The target was glutathione S-transferase from Actinomycetes.

Target sequence: MSPHRLFHLVPEAGWRGTGEAYAPDSLRTEGFVHLSTAAQVAGTAGRFFADVDDLLVLHVEVPTDDPHLRWEPAEGPRGTDDFPHYHRALPRHYVVATSRWRSGADRLGRES

Starting antibody Fv, numbered sequentially along each chain: VH: QVQLQESGPGLVKPSETLSLTCTVSGFPVSLNQKHWVRQAPGKGLEWLGVIFRNGRTHYNTPFTSRLTISVDTSKNQFSLKLSSVTAADTAVYYCARLGGGALDHWGQGTLVTVSS VL: EIVLTQSPDFQSVTPKEKVTITCRASQSVRDNLHWYQQKPDQSPKLLIKHASELESGIPSRFSGSGSGTDFTLTINSLEAEDAATYYCQQTRSFPFTFGQGTKLEIK

Predicted complex (target, then binder):
Amino acid sequence: MSPHRLFHLVPEAGWRGTGEAYAPDSLRTEGFVHLSTAAQVAGTAGRFFADVDDLLVLHVEVPTDDPHLRWEPAEGPRGTDDFPHYHRALPRHYVVATSRWRSGADRLGRES
Amino acid sequence: QVQLQESGPGLVKPSETLSLTCTVSGFPVSLNQKHWVRQAPGKGLEWLGVIFRNGRTHYNTPFTSRLTISVDTSKNQFSLKLSSVTAADTAVYYCARLGGGALDHWGQGTLVTVSS
Amino acid sequence: EIVLTQSPDFQSVTPKEKVTITCRASQSVRDNLHWYQQKPDQSPKLLIKHASELESGIPSRFSGSGSGTDFTLTINSLEAEDAATYYCQQTRSFPFTFGQGTKLEIK
Repeated sequence: MSPHRLFHLVPEAGWRGTGEAYAPDSLRTEGFVHLSTAAQVAGTAGRFFADVDDLLVLHVEVPTDDPHLRWEPAEGPRGTDDFPHYHRALPRHYVVATSRWRSGADRLGRES
Repeated sequence: QVQLQESGPGLVKPSETLSLTCTVSGFPVSLNQKHWVRQAPGKGLEWLGVIFRNGRTHYNTPFTSRLTISVDTSKNQFSLKLSSVTAADTAVYYCARLGGGALDHWGQGTLVTVSS
Repeated sequence: EIVLTQSPDFQSVTPKEKVTITCRASQSVRDNLHWYQQKPDQSPKLLIKHASELESGIPSRFSGSGSGTDFTLTINSLEAEDAATYYCQQTRSFPFTFGQGTKLEIK
């Protein structure tokens, strides 16, 4: 089965680090890493990152059988929706590309 | 040392509005989903609703017309209002937060009695 | 709405024995199933999250298993302080729902 292709929004300063795993603040405070589908990512950027000038999009591939990927209900643009949450530090090798989020454009591409 | 504590009047007259506040310490109230749960005397737990990190809400179906959950970040508090109460709304009311996908911290609970 | 049905509703047990409580969901909740303990006049306390993950500070005699629709909470050597009501809860979809509860008493 093909892995899930998902997206993570992070300010550029927050994408620093060198270990085997990526642990954003949400892992400590909420217990998981926020991910988005392609359809969800623009809404998440507008709701939570509107004031961020240097916003990166991490392109994340998660194996379909990874037990730490959970689809959980959360607030979306048209009411509640199921969102992918990763309930551990995200293995850095799951990040297959990065790109920059550009205001007014909703094109998701590989590598910026 | 995350802590939540409910406060508000313990007695409310029928047809009036039940109003409770949850005071949060040990974390900013804005960081997690904030939930209300109640328990009628001798009965099980009933989920009432949630206010999300961005202030939007989702309420359990029976309560959509009567329930309001709101947040005051300056006081590190969130609140519940339940309008048009009846004796069926007599319960212990709990505030709780969602952490790691589960309700990991709960307030001590406060009994609200609806009586004339 | 996802209905959770616990079994049994009530059980009186001897200390040191093994106790098993089940929770059946009306549709799959995957592993988004959690267990809580509630002692008289106290708030619920999270025991196990995601079916089998023991919460910090909870004694190792508690364990959980299952996925999908069938879940089990096990207490492997019952202590007197385990007398309480136990609830399962699903967080797979709104509204979040609880099982009706299982009351344990100690002989």

All structures and outcomes reported here were predicted computationally, not measured.

The first candidate carried heavy R56→K in CDR-H2, and its predicted association with the target was on par with that of the starting design. The arginine had formed a salt bridge with target E75 while lying near the like charge of target R47. Lysine still rested against E75 but exchanged the bridge for a hydrogen bond to the backbone of target G76. The starting sequence remained the working design.

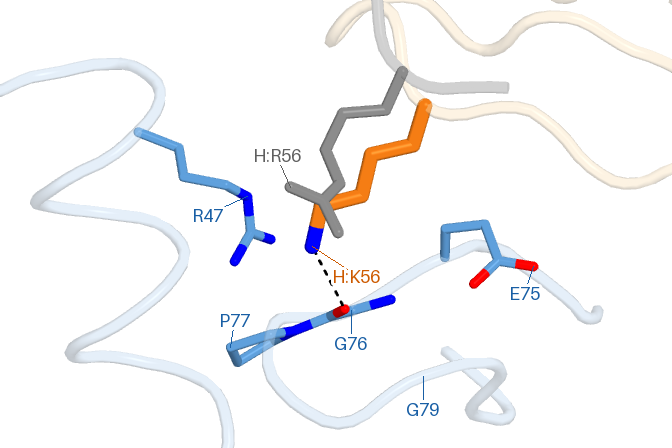
Heavy R56→K near target R47, E75 and G76, with the old side chain in gray, the new one in orange and target residues in blue. In every panel, a dashed line is a polar contact in that particular model; the discussion ignores those that don't recur across predictions.

With heavy R56→E, the binder was predicted to bind about as strongly as the working design. The charge reversal replaced the salt bridge to target E75 with one to target R47. Because this position lay within reach of both charges, one pairing may have compensated for the other. The mutation was not kept.

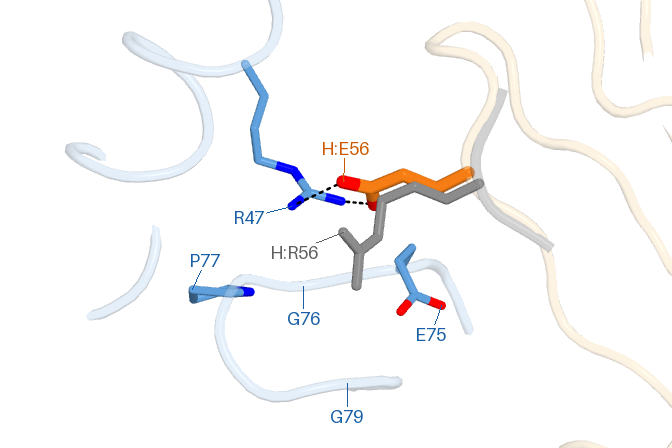
Heavy R56→E with target R47, E75 and G76.

For heavy H58→Y, also in CDR-H2, modelled engagement remained roughly steady. Tyrosine lay against target T80 as histidine had, suggesting that either ring could cover this spot. A new hydrogen bond from heavy Q33 to the backbone of target P73 brought no evident advantage, and histidine was retained.

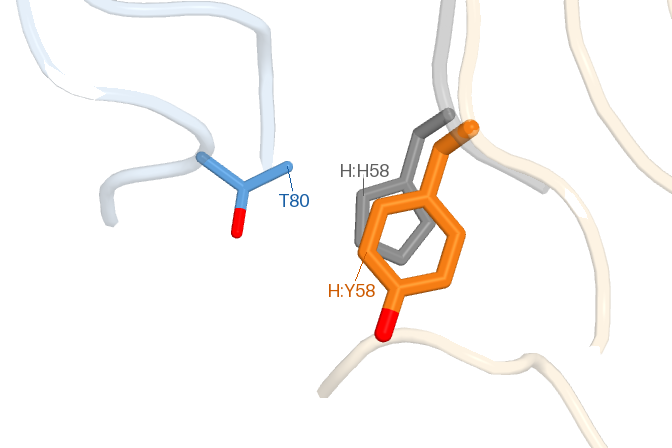
Heavy H58→Y beside target T80.

For the candidate combining heavy R56→G with light S93→K in CDR-L3, predicted association was favored over the working design. Glycine gave up the salt bridge but hydrogen-bonded to target E75 through its backbone, and it removed a positive charge near target R47. The light-chain lysine only grazed target P73, as serine had, along with target D82. Neither mutation was tested alone, and both entered the working design.

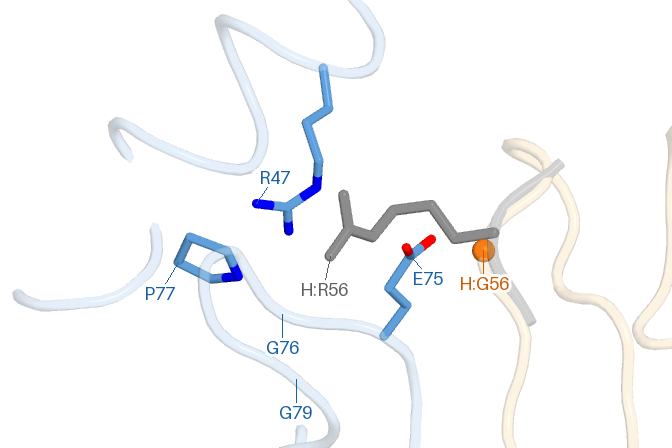
Heavy R56→G with target R47, E75 and G76.

A binder bearing heavy F52→W, light R92→P and light F94→A was predicted to bind far less strongly. Previously, heavy F52 had covered target A74, E75 and T80, light R92 had paired with target D82, and light F94 had rested on target P73 and T80. The candidate could not be placed reliably, so its contacts were unknown. Enlarging a CDR-H2 ring while stripping a charge and a ring from CDR-L3 plausibly disrupted this patch. None was kept.

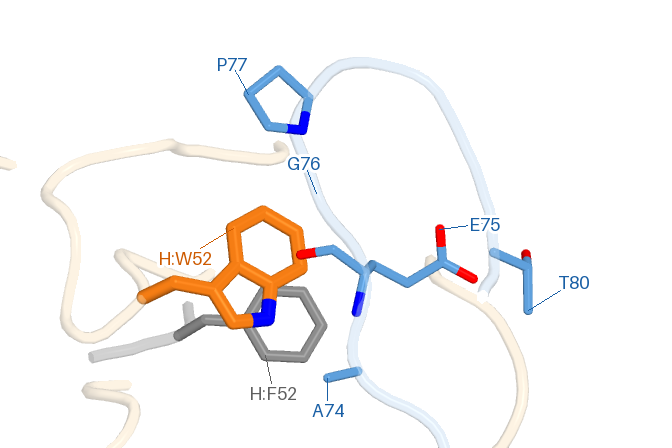
Heavy F52→W with target A74, E75 and T80.

With heavy N54→I in CDR-H2, computed engagement intensified. Asparagine had touched target F48 and hydrogen-bonded to target E75, whereas isoleucine nestled against target R47, F48 and E75. A nonpolar side chain probably suited the phenyl ring and the aliphatic stem of the arginine well enough to outweigh the lost hydrogen bond. This mutation joined the working design.

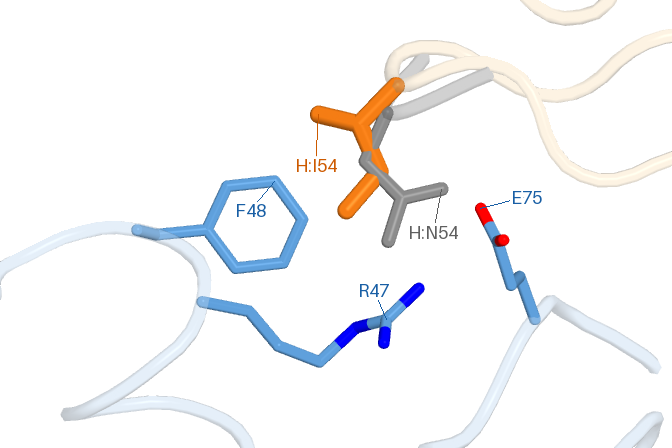
Heavy N54→I against target R47, F48 and E75.

For heavy I54→E together with light H50→D in CDR-L2, predicted association was strongly disfavored, and no dependable binding geometry emerged. The mutations removed the isoleucine beside target F48 and a histidine that had both contacted and hydrogen-bonded to target R70. A carboxylate near target F48 and E75 may have been costly, but its effect could not be separated from the light-chain change. The working design stood.

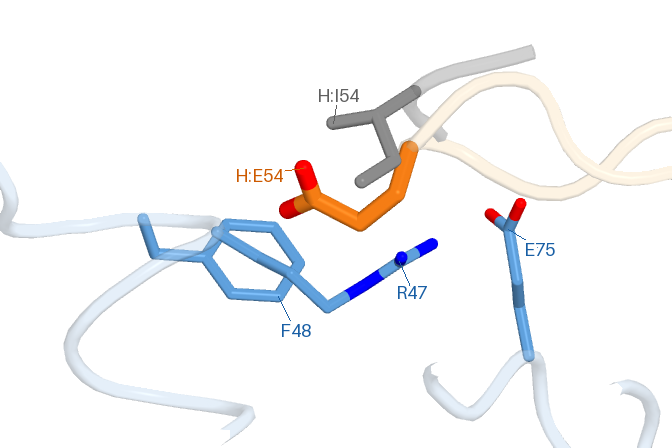
Heavy I54→E, superimposed on the earlier design's pose, with target R47, F48 and E75.

The candidate with heavy I54→Y, G55→P and G99→S was expected to bind less strongly. Tyrosine kept the contacts with target R47 and F48 but lost that with E75, which proline, like the glycine before it, only brushed. In CDR-H3, serine turned a marginal contact with target E30 into a hydrogen bond to its backbone. The bulkier ring or the rigid proline may have offset that gain, and the set was dropped.

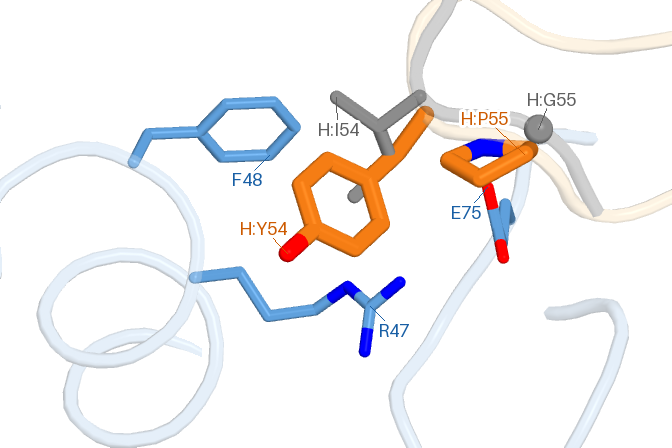
Heavy I54→Y and G55→P with target R47, F48 and E75.

With heavy F52→M and light R30→L in CDR-L1, modelled engagement faded sharply. Methionine reached target A74 and E75 but no longer T80, and leucine lost the arginine's faint contact with target W71. Elsewhere, heavy H58 gained a hydrogen bond to target T80, while light H50 lost its bond to target R70. A flexible chain may have been a poor substitute for the flat ring, although either mutation could have been responsible. Both were discarded.

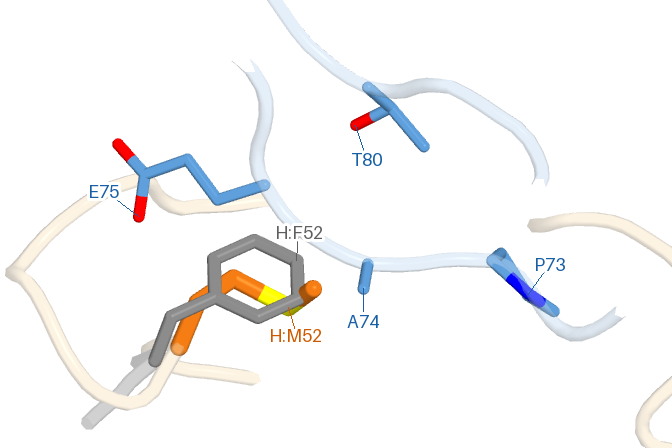
Heavy F52→M with target P73, A74, E75 and T80.

For heavy G55→Y alone, predicted association fell far below that of the working design. Neither residue made more than glancing contact with target E75, but nearby heavy R53 lost its close fit against target E30. Direct contacts thus explained little. Glycine, which was retained, may have allowed a CDR-H2 conformation that larger residues resist.

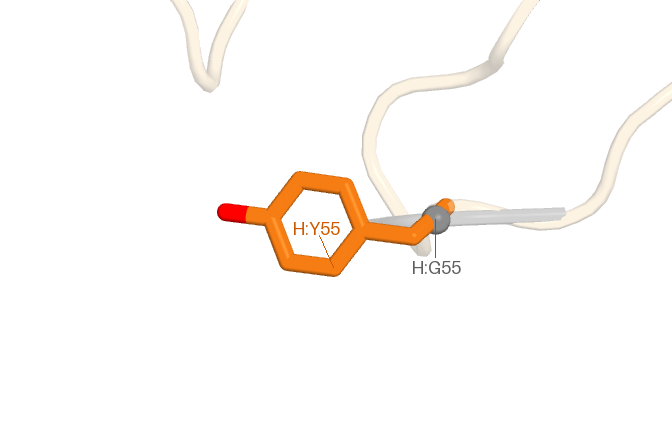
Heavy G55→Y, with no target residue close enough to be drawn.

Mutated by heavy G101→D in CDR-H3, the binder was predicted to bind much more weakly. Glycine had sat at the edge of contact with target E72 and H87, and the candidate yielded no trustworthy complex. Aspartate might have crowded the loop or been repelled by target E72. The mutation was not carried forward.

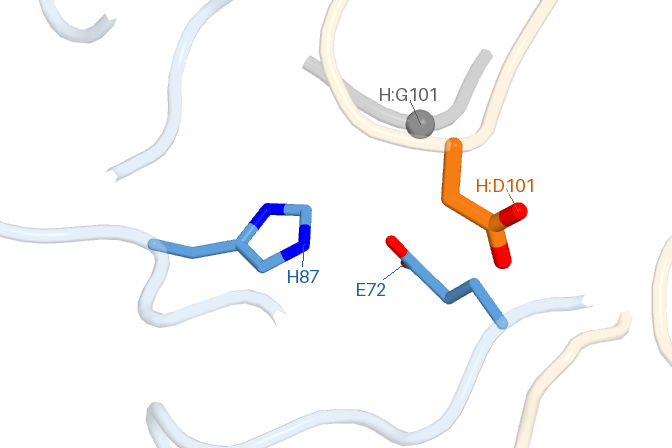
Heavy G101→D near target E72 and H87.

For light D31→E in CDR-L1 combined with light K93→W, computed engagement declined. Aspartate had lain against target R70 in a salt bridge, whereas the longer glutamate scarcely met it, and light H50 also lost its hydrogen bond to R70. Tryptophan found no stable contact where lysine had skimmed target P73. Although light N32 gained a hydrogen bond to the backbone of target W71, the losses suggested that side-chain length mattered beside R70 even with charge preserved. Neither mutation was kept.

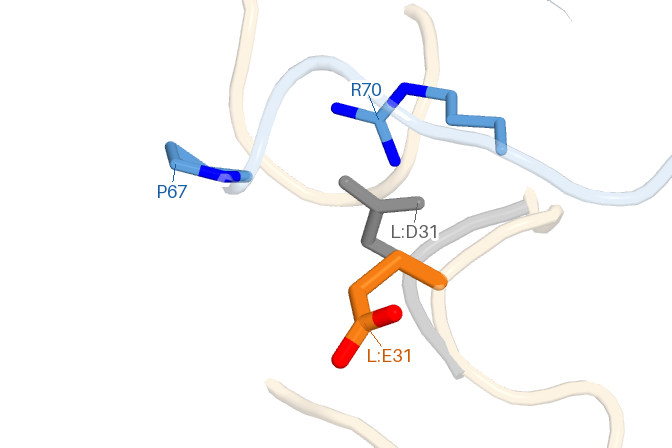
Light D31→E with target P67 and R70.

For the binder carrying heavy I54→L, heavy G56→R and light F96→P, predicted association was heavily disfavored. Leucine held target R47 and F48 but not E75, while arginine restored the salt bridge to E75 and hydrogen-bonded to the backbone of target P77. In CDR-L3, proline abolished the phenylalanine's contact with target P73. Losing that ring was a plausible cause, though not an isolated one, and the working design was unchanged.

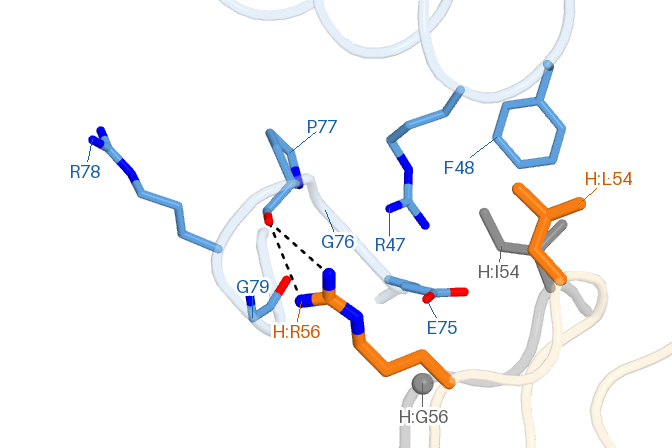
Heavy I54→L and G56→R with target R47, F48, E75 and P77.

With heavy G55→D, heavy G100→A and light R92→Y, the binder was expected to bind far less strongly, and its position on the target was unresolved. Heavy G55 had made little contact, but heavy G100 had shared a backbone-to-backbone hydrogen bond with target E30. Light R92 had bonded to the backbone of target W71 and paired with target D82. Constraining either loop or removing that charge could have accounted for the decline. All were set aside.

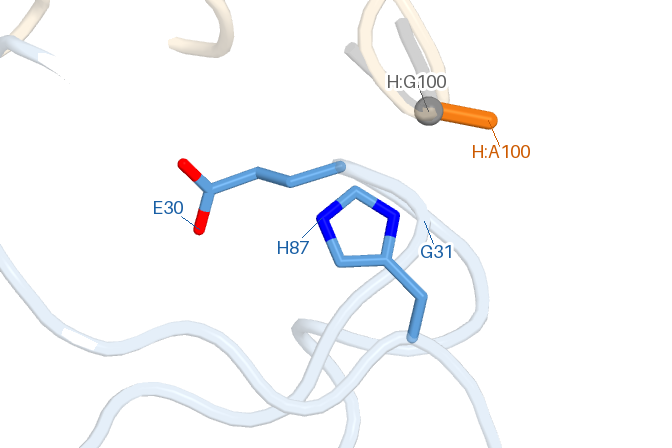
Heavy G100→A, superimposed on the earlier design's pose, with target E30, G31 and H87.

For the candidate with heavy S30→T, I54→L and G99→F, modelled engagement strengthened. Where glycine had hardly reached target E30, phenylalanine spread across target R28, T29, E30 and G31. Leucine kept target R47 and F48 but not E75, and heavy position 30 in CDR-H1 made no lasting contact before or after. Light N32 and R92 also gained contacts with target W71. The added aromatic surface seemed a likely contributor, but it was not tested alone. All three mutations entered the working design.

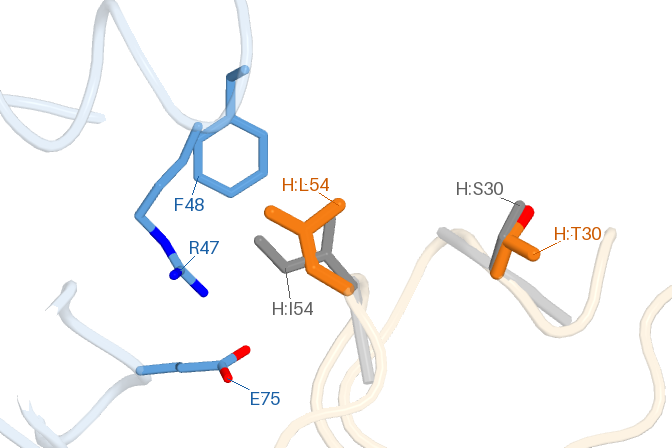
Heavy I54→L and S30→T with target R47, F48 and E75.

For light F94→R in CDR-L3, predicted association was strongly disfavored relative to the working design. Arginine still touched target T80 and added a hydrogen bond to it, but lost target P73. Heavy F52 also parted from T80, and the hydrogen bonds from heavy Q33 and light R92 to the target backbone disappeared. The ring therefore appeared to support neighboring contacts as well as covering the proline, and it was retained.

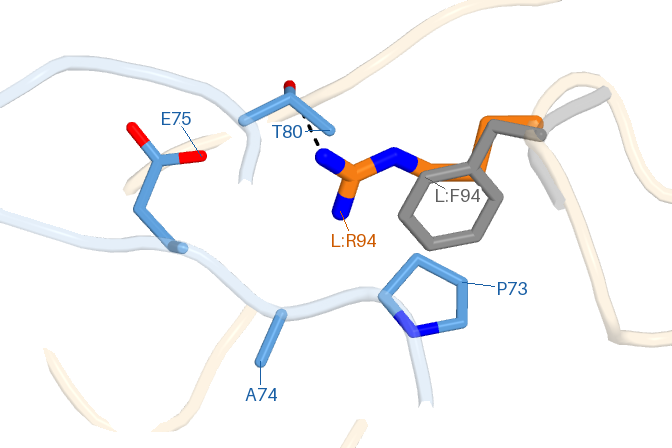
Light F94→R with target P73, A74, E75 and T80.

The best design overall carried heavy S30→T, N54→L, R56→G and G99→F with light S93→K. It was predicted to bind far better than the starting design, through a confidently modelled interface.

Final sequence: VH: QVQLQESGPGLVKPSETLSLTCTVSGFPVTLNQKHWVRQAPGKGLEWLGVIFRLGGTHYNTPFTSRLTISVDTSKNQFSLKLSSVTAADTAVYYCARLFGGALDHWGQGTLVTVSS VL: EIVLTQSPDFQSVTPKEKVTITCRASQSVRDNLHWYQQKPDQSPKLLIKHASELESGIPSRFSGSGSGTDFTLTINSLEAEDAATYYCQQTRKFPFTFGQGTKLEIK

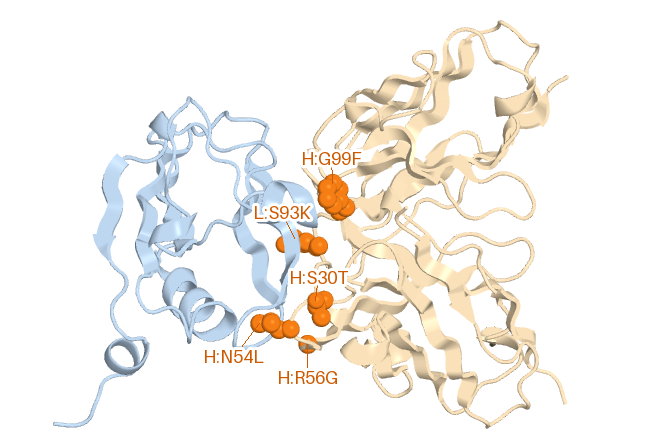
The whole final complex, with the target in pale blue, the binder in pale orange and side chains that differ from the start as orange spheres.

Taken together, the predictions favored aromatic rings at heavy 52, light 94 and light 96 over the target surface formed by P73 to E75 and T80. They also favored a branched nonpolar residue at heavy 54 against target R47 and F48, and a phenylalanine at heavy 99 across target R28 to G31. Around these, the preferred designs kept complementary polar groups: heavy R53 at target E30, light R92 at target D82, and light D31, H50 and E53 at target R70. Heavy 56 tolerated either charge and was glycine in the best design.

Single mutations supported the preferences at heavy 54 and light 94, while the others rested on combined changes or modelled contacts. The predictions weighed against tyrosine at heavy 55, aspartate at heavy 101 and arginine at light 94. More tentatively, they favored leaving glycine at heavy 55, 100 and 101, avoiding new prolines in the contact loops, and preserving the short aspartate that faced target R70.